Mutating a nanobody against a two-component response regulator

The target was a two-component system response regulator from the Bacteroidota/Chlorobiota group.

Target sequence: MKPGSRILIVDDNDDFRFMLATALQNHGYLVTEAADGEEALTKLKTTNNDMAIVDLDMPKLNGLALSKKVKDAAPDFPIIMVTGYAQFYSAAEILSVGVDAFLQKPVPMEKLLDVINRM

Starting nanobody, numbered sequentially along the chain: QVQLQESGGGLVQAGGSLRLSCAASGTIIFIVAMGWYRQAPGKERELVASISISGITYYADSVKGRFTISRDNAKNTVYLQMNSLKPEDTAVYYCAVKAFTASDPYIATRYWGQGTQVTVSS

Structure prediction before any mutation:
């Protein structure tokens, strides 16, 4: 993804989401934010986003279910999944959704930017 | 490492058919998508068809209705059935696989075959 691309951030942690949005904006990205999977689906319908960064464990529609819905409708839409709770899911469960990257929190900003640039 | 073995290219007259195959092997953890690209001399490589892990297909407008992509998950193999071939279909066809591998298990990377020549004579 090149600077000027729009990245949707989906994470129920307000502090982490704010920090991540600020960092991406400082690197030239446009940012759309959602606090849960249902809000994310609404934002994907009403705003043009080029990719998403999705937290796995969220209330209502979790990141796995959200990512599956998005990938079933748009298989080429890039999704980076991020989680602090990887031990509750097998790698097979996560990868079978079709996400483009999977990162465990805490995610160094340098690594996240490298993954974004490779999308 | 990932190895892609392409086959099925060759010379065919306009209106004919070819079936391309590509088998993926190596240190693959998980294949997310498979597809075919083509590159004619002096042109950029273009996506021809792709198929996702869930079976969702994409086709370039220039090949819709003539080409069919399919996959065999048990064999890690993708196929491209090319019918009603035209001279403008002449290109090197590349298999592409997007996969998580042992060497890079955190990001799905696109891997390329060496290409197979398809030549359609008028």
């Amino acid at each position: 993804m090149k600077p000027g691309s729009r990245i949707l951030i989906v994470d129920d942690n307000d502090d982490f989401r704010f920090m991540l949005a600020t960092a991406l904006q400082n690197h030239g990205y446009l940012v759309t934010e959602a606090a849960d999977g249902e809000e994310a689906l609404t934002k994907l319908k009403t705003t043009n986003n080029d990719m998403a960064i999705v937290d796995l464990d969220m209330p209502k529609l979790n990141g796995l279910a959200l990512s599956k819905k998005v990938k079933d409708a748009a298989p080429d839409f890039p999704i980076i999944m991020v989680t602090g709770y990887a031990q509750f899911y097998s790698a097979a469960e996560i990868l079978s959704v079709g996400v483009d990257a999977f990162l465990q929190k805490p995610v160094p900003m340098e690594k996240l930017l490298d993954v974004i640039n490779r999308m | 490492q990932v190895q892609l073995q392409e086959s099925g290219g060759g010379l065919v007259q306009a209106g004919g058919s070819l079936r391309l195959s590509c088998a993926a092997s190596g240190t693959i953890i998980f294949i997310v998508a498979m597809g075919w690209y083509r590159q004619a001399p002096g042109k950029e490589r273009e996506l021809v068809a792709s198929i996702s892990i869930s079976g969702i297909t994409y086709y370039a407008d220039s090949v819709k209705g003539r080409f069919t992509i399919s996959r065999d998950n048990a064999k890690n193999t993708v196929y491209l059935q090319m019918n009603s071939l035209k001279p403008e279909d002449t290109a090197v066809y590349y298999c592409a696989v997007k996969a998580f591998t042992a060497s890079d298990p955190y990001i799905a990377t696109r891997y390329w075959g060496q290409g197979t020549q398809v030549t359609v004579s008028s």

All structures and changes in binding described here were predicted, and none was measured.

1. The first round introduced Phe30Ile/Ile56Gly, in binding loops CDR1 and CDR2, and was predicted to strengthen binding. Phe30 had rested against target Leu95 and Ser96, whereas the smaller isoleucine kept only Leu95. Gly56 gave up the packing of Ile56 against target Pro75, while binder Phe100 gained contact with target Val99. These contacts did not clearly explain the improvement. The variant became the template, the design on which further mutations were made.

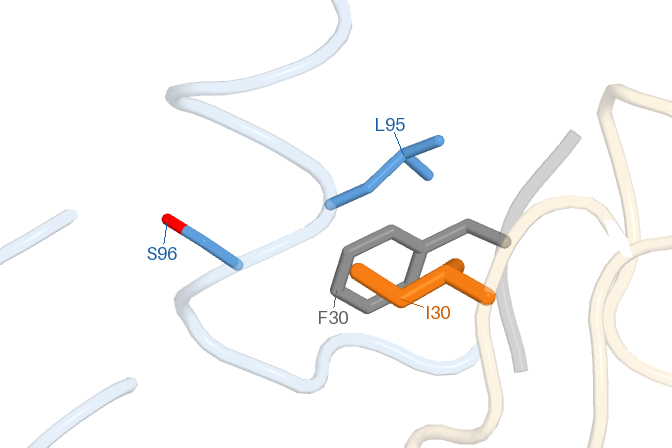
Phe30Ile is shown beside target Leu95 and Ser96, with the old side chain gray, the new one orange and target residues blue. Each close-up shows one of several predicted models, with close polar atoms joined by dashes; the text counts only contacts that most of the models share.

2. Ser50Asn/Gly56Ala/Tyr106Phe, spanning CDR2 and CDR3, made the nanobody far less likely to bind, by the model. Asn50 lost the serine's hydrogen bond to target Asp76, Ala56 pressed against target Asp72, and binder Ser52 no longer packed against target Pro75. Phe106 kept its backbone hydrogen bond to target Phe102 but lost the accompanying packing. Either loop could have been responsible, and the template was retained.

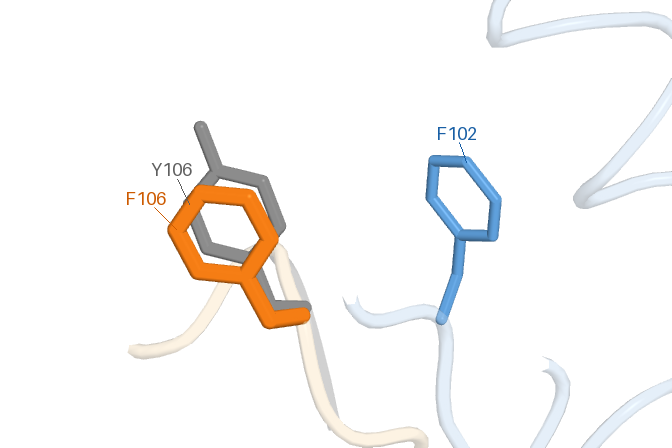
Tyr106Phe is shown with target Phe102.

3. Val32Gly/Gly56Phe/Arg110Phe, one mutation in each CDR, was predicted to weaken binding greatly and was discarded. The variant could not be placed reliably on the target, so only the old contacts offered clues. Glycine removed the side chain that had covered target Gly98, Phe110 could not reproduce the arginine's salt bridge to target Asp76, and Phe56 added bulk near target Asp72 and Pro75.

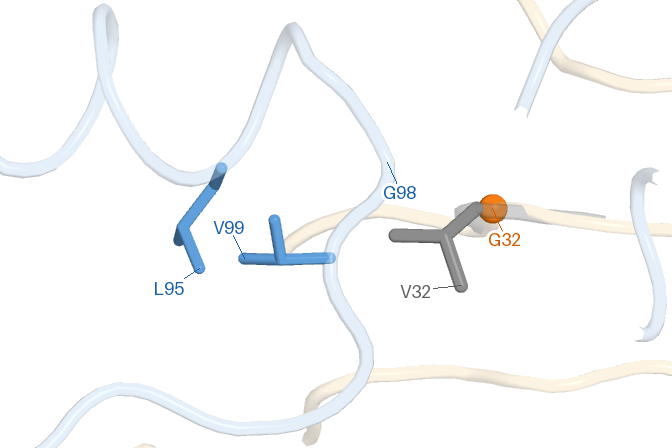
Val32Gly is laid onto the template's pose beside target Leu95, Gly98 and Val99.

4. With Ser52Lys/Phe100His, in CDR2 and CDR3, modelled binding became much less likely. No dependable arrangement of the complex emerged. Ser52 had sat against target Pro75, where a long, charged lysine may not have fitted. Phe100 had covered target Leu95, Val99, Asp100 and Ala101, a mostly nonpolar patch probably less suited to histidine. Neither mutation was kept.

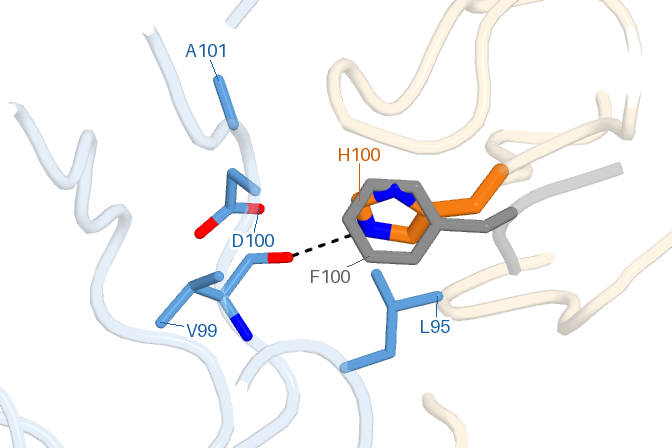
Phe100His is shown among target Leu95, Val99, Asp100 and Ala101.

5. Val32Leu/Ile107Asp/Ala108Asn, in CDR1 and CDR3, sharply weakened predicted binding and was set aside. The bound geometry was again uncertain. Ile107 had lain against target Val115 and Arg118, and burying a carboxylate there could have been costly despite the nearby positive charge. The other mutations enlarged side chains already touching the target, Val32 at Gly98 and Ala108 at Asp100, where the two backbones were also hydrogen-bonded.

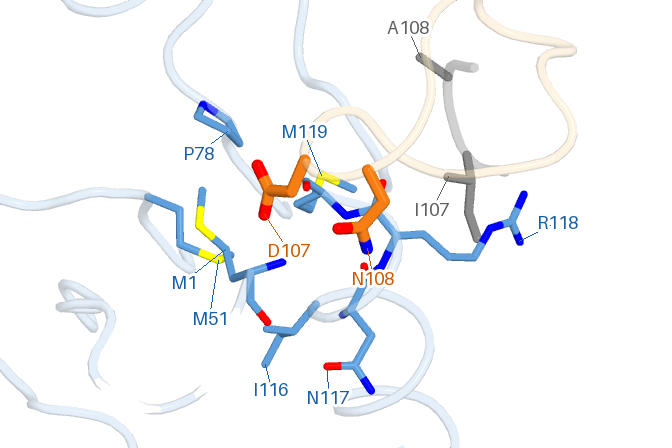
Ile107Asp/Ala108Asn is laid onto the template's pose, with target residues including Ile116, Asn117, Arg118 and Met119.

6. Ala33Tyr/Ser54Trp, in CDR1 and CDR2, left the design less likely to bind, by the model. Ala33 had only grazed target Pro75, whereas tyrosine packed against it and Asp76. Trp54 reached target Lys68 and Ser96 and bonded to the Ser96 backbone, but gave up the serine's hydrogen bond to target Asp72. The added packing apparently did not repay that loss or the cost of accommodating large rings. The template stood.

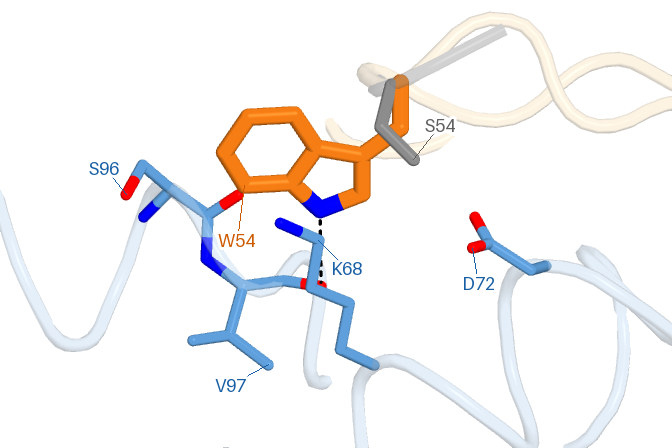
Ser54Trp is shown with target Lys68, Asp72, Ser96 and Val97.

7. Ser54Thr/Tyr58Lys, both in CDR2, was predicted to strengthen binding. Threonine preserved the hydroxyl group and the hydrogen bond to target Asp72 and, with its extra methyl group, also packed against target Lys68 and Val97. Lys58 settled against target Pro75, which tyrosine had only brushed. Either mutation could have supplied the gain, which came despite the loss of the salt bridge between binder Arg110 and target Asp76. Both entered the template.

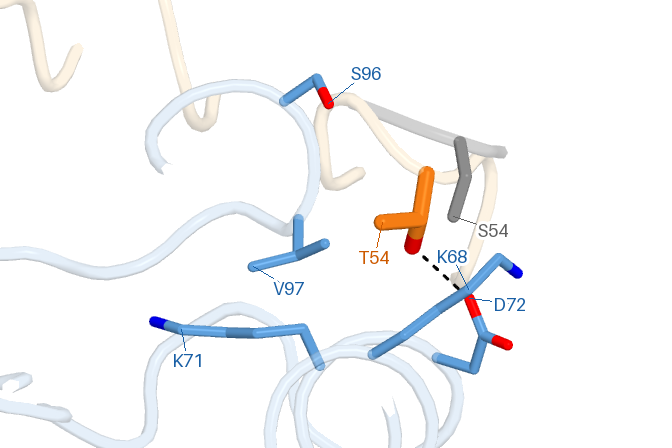
Ser54Thr is shown with target Lys68, Lys71, Asp72, Ser96 and Val97.

8. The model rated Thr57Tyr/Ile107Trp, in CDR2 and CDR3, less likely to bind. Tyr57 gained a backbone hydrogen bond with target Asp72, but Trp107 lost the isoleucine's contact with target Met119. Binder Asp104 also lost its salt bridge to target Arg118, and binder Lys98 approached the similarly charged target Lys71. The larger rings may have shifted the interface, and neither was carried forward.

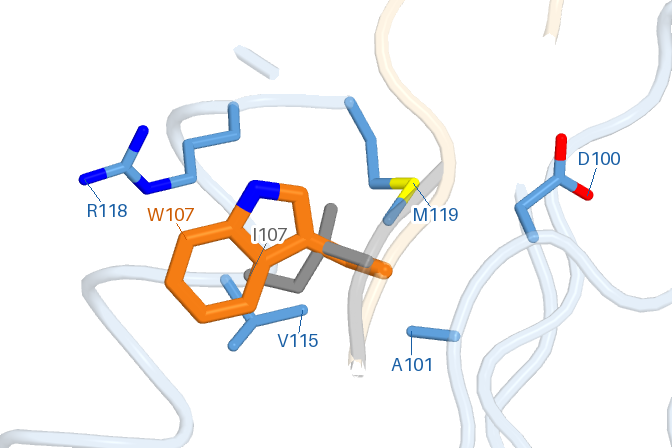
Ile107Trp is shown with target Asp100, Ala101, Val115, Arg118 and Met119.

9. Ser52Lys/Gly56Pro/Phe100Tyr, in CDR2 and CDR3, was predicted to weaken binding severely, leaving the template unchanged. As in round 4, which also contained Lys52, no trustworthy complex was obtained. Crowding at target Pro75 was a possible common cause. However, proline also restricted a formerly flexible backbone, and tyrosine brought a hydroxyl group to the patch around target Leu95.

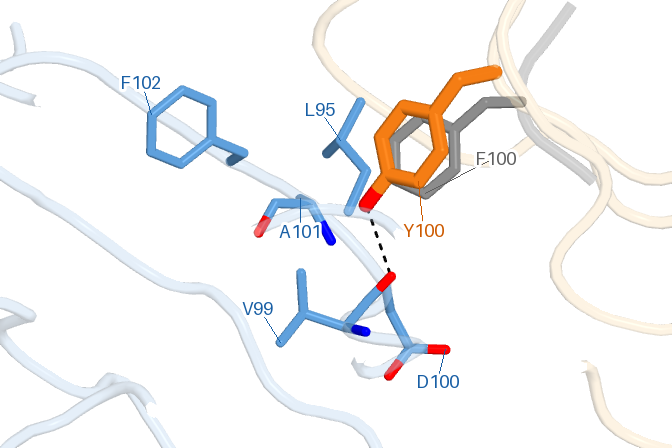
Phe100Tyr is shown with target Leu95, Val99, Asp100, Ala101 and Phe102.

10. Ala33Thr/Ile107Met, in CDR1 and CDR3, made binding more likely, by the model. Thr33 lightly touched target Pro75 and Asp76, where alanine had made no consistent contact. Met107 met the same target residues as isoleucine: Ala101, Val115, Arg118 and Met119. Its flexible, unbranched chain may have fitted them more comfortably, although the contacts revealed little difference. This variant became the template.

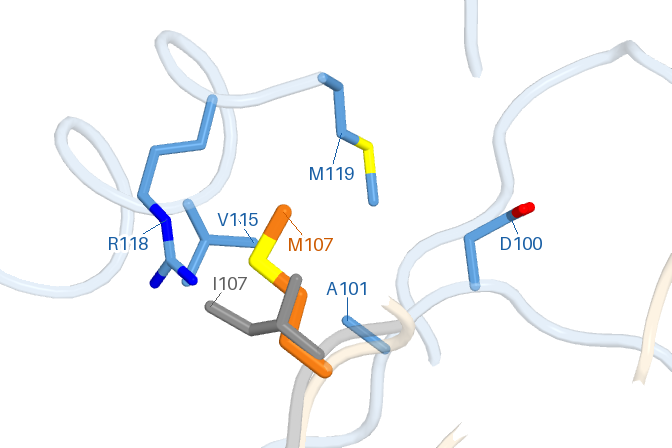
Ile107Met is shown with target Asp100, Ala101, Val115, Arg118 and Met119.

11. The CDR2 pair Ile53Ser/Lys58Tyr was predicted to weaken binding. Ser53 exchanged the isoleucine's packing against target Ser96 for a hydrogen bond to its backbone, and binder Thr54 lost contact with target Lys68. Tyr58, like lysine, lay against target Pro75. An exposed hydrogen bond competes with water and may have been a poor substitute for nonpolar packing. The pair was dropped.

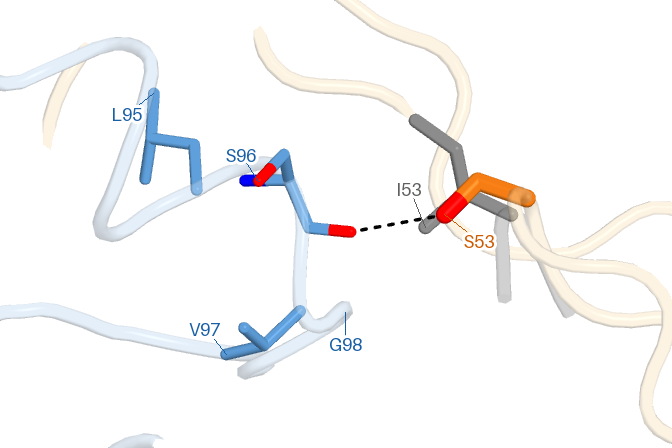
Ile53Ser is shown with target Leu95, Ser96, Val97 and Gly98.

12. Val32Asn/Ala102Pro/Ser103Glu, in CDR1 and CDR3, left predicted binding essentially unchanged. Asn32 stayed against target Gly98 and added hydrogen bonds to target Asp100 and the backbone of Gly98 and Val99, while binder Ala108 lost its packing against Asp100. Binder positions 102 and 103 made no lasting contact before or after. The new bonds perhaps only repaid the cost of stripping water from the amide. The template was retained.

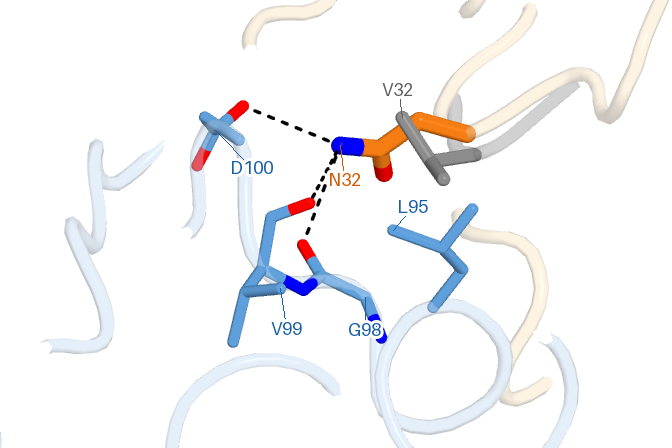
Val32Asn is shown with target Leu95, Gly98, Val99 and Asp100.

13. Val32Asn/Ile53Ser/Gly56Thr, in CDR1 and CDR2, was far less likely to bind, by the model, and was not adopted. Each new residue bonded to the target backbone: Asn32 at Gly98 and Val99, Ser53 at Ser96, and Thr56 at Asp72. Yet binder Ser50 lost its hydrogen bond to target Asp76, and binder Thr54 its packing against target Lys68 and Val97. A side chain at position 56 may have displaced CDR2, compounding the loss of Ile53.

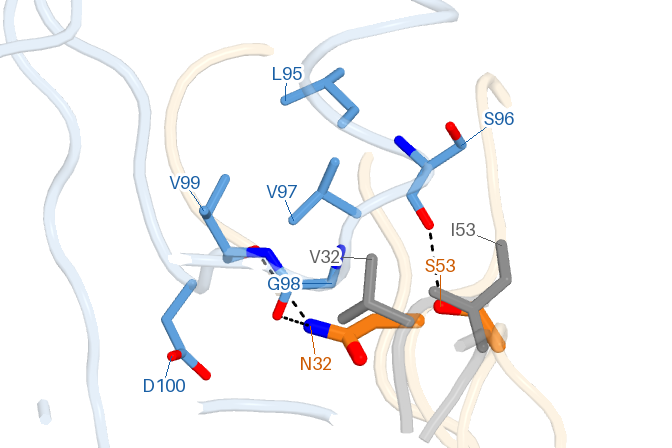
Val32Asn/Ile53Ser is shown along the target segment from Leu95 to Asp100.

14. Ile30Ser/Val32Gln/Met107Gln, in CDR1 and CDR3, was predicted to strengthen binding. Ser30 still touched target Leu95. Gln32 maintained the packing against target Gly98 and added hydrogen bonds to the backbone of Leu95 and Val99. Gln107 lost target Met119 but stayed against Ala101, Val115 and Arg118, bonding to Arg118 and the Val115 backbone. Glutamine seemed long enough to pack while its amide reached polar partners, although no mutation was tested alone. All three joined the template.

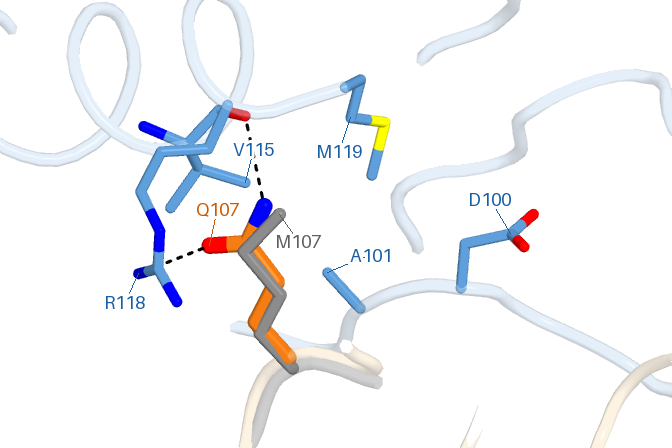
Met107Gln is shown with target Asp100, Ala101, Val115, Arg118 and Met119.

15. Ser52Val/Ala108Met, in CDR2 and CDR3, greatly weakened predicted binding. The model found no convincing placement for the variant. Valine lacked the hydroxyl group of Ser52, which had been hydrogen-bonded to the backbone of target Lys71. Methionine may have been too large to let position 108 pair with the backbone of target Asp100. The template stayed as it was.

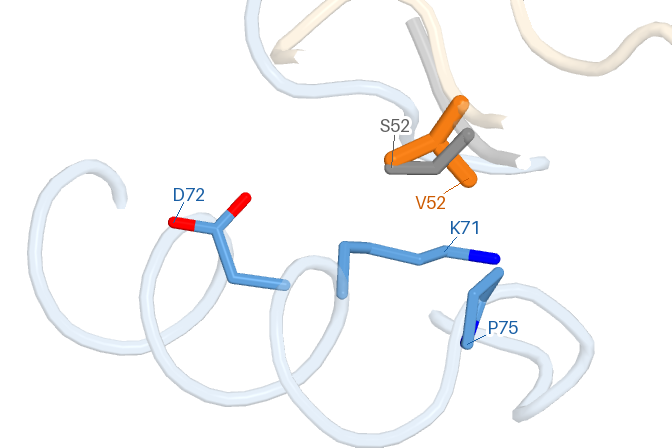
Ser52Val is shown with target Lys71, Asp72 and Pro75.

16. Ser50Leu/Thr54Ile/Phe100Ser, in CDR2 and CDR3, made the nanobody much less likely to bind, by the model. Leu50 and Ile54 still touched target Asp76 and Asp72, respectively, but replaced hydrogen bonds with nonpolar contact, generally a poor match for carboxylates. Ser100 scarcely reached target Leu95 and vacated the patch that phenylalanine had covered. Binder Gln32 and Thr33 also lost bonds to the target backbone. Any of these losses could have contributed, and the variant was discarded.

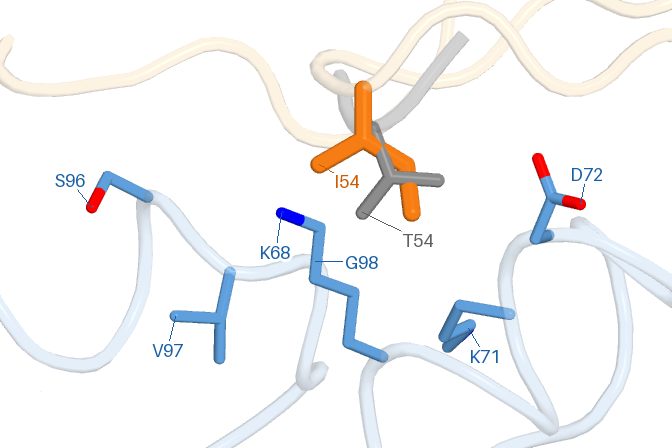
Thr54Ile is shown with target residues including Lys68, Lys71, Asp72 and Val97.

The best design was the template from round 14, which was far more likely to bind than the starting nanobody, by the model. It carried Phe30Ser/Val32Gln/Ala33Thr/Ser54Thr/Ile56Gly/Tyr58Lys/Ile107Gln.

Final sequence: QVQLQESGGGLVQAGGSLRLSCAASGTIISIQTMGWYRQAPGKERELVASISITGGTKYADSVKGRFTISRDNAKNTVYLQMNSLKPEDTAVYYCAVKAFTASDPYQATRYWGQGTQVTVSS

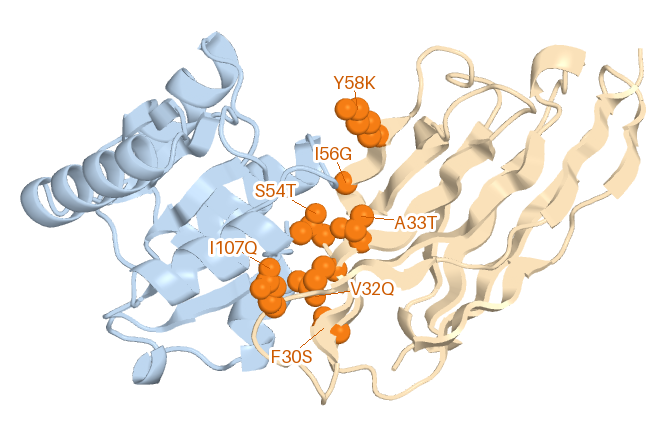
The final complex is shown with the target pale blue, the binder pale orange and side chains that differ from the start as orange spheres.

In CDR3, the predictions favored phenylalanine at binder position 100, over target Leu95, Val99 and Ala101, and a flexible, uncharged side chain such as glutamine at 107, beside target Val115 and Arg118. Binder Tyr106 and the small Ala108 paired with the backbone of target Phe102 and Asp100, respectively. Binder Lys98 and Asp104, which were never mutated, formed salt bridges to target Asp100 and Arg118.

In CDR1, the favored design placed Gln32 along the target backbone around Gly98 and Thr33 against target Pro75, while a small residue sufficed at 30. In CDR2, the predictions favored small hydroxyl side chains at 50, 52 and 54, bonded to target Asp76, the Lys71 backbone and Asp72. These were accompanied by nonpolar Ile53 against target Ser96, Lys58 against target Pro75, and glycine at 56.

Predicted binding fell in variants that removed those CDR2 hydroxyls, restored a side chain at 56, replaced Ile53 or Phe100, enlarged Ala108, or put aspartate or tryptophan at 107. Because mutations always came in groups, each preference remained an inference. Overall, the predictions favored new hydrogen bonds when the surrounding packing and existing bonds largely survived.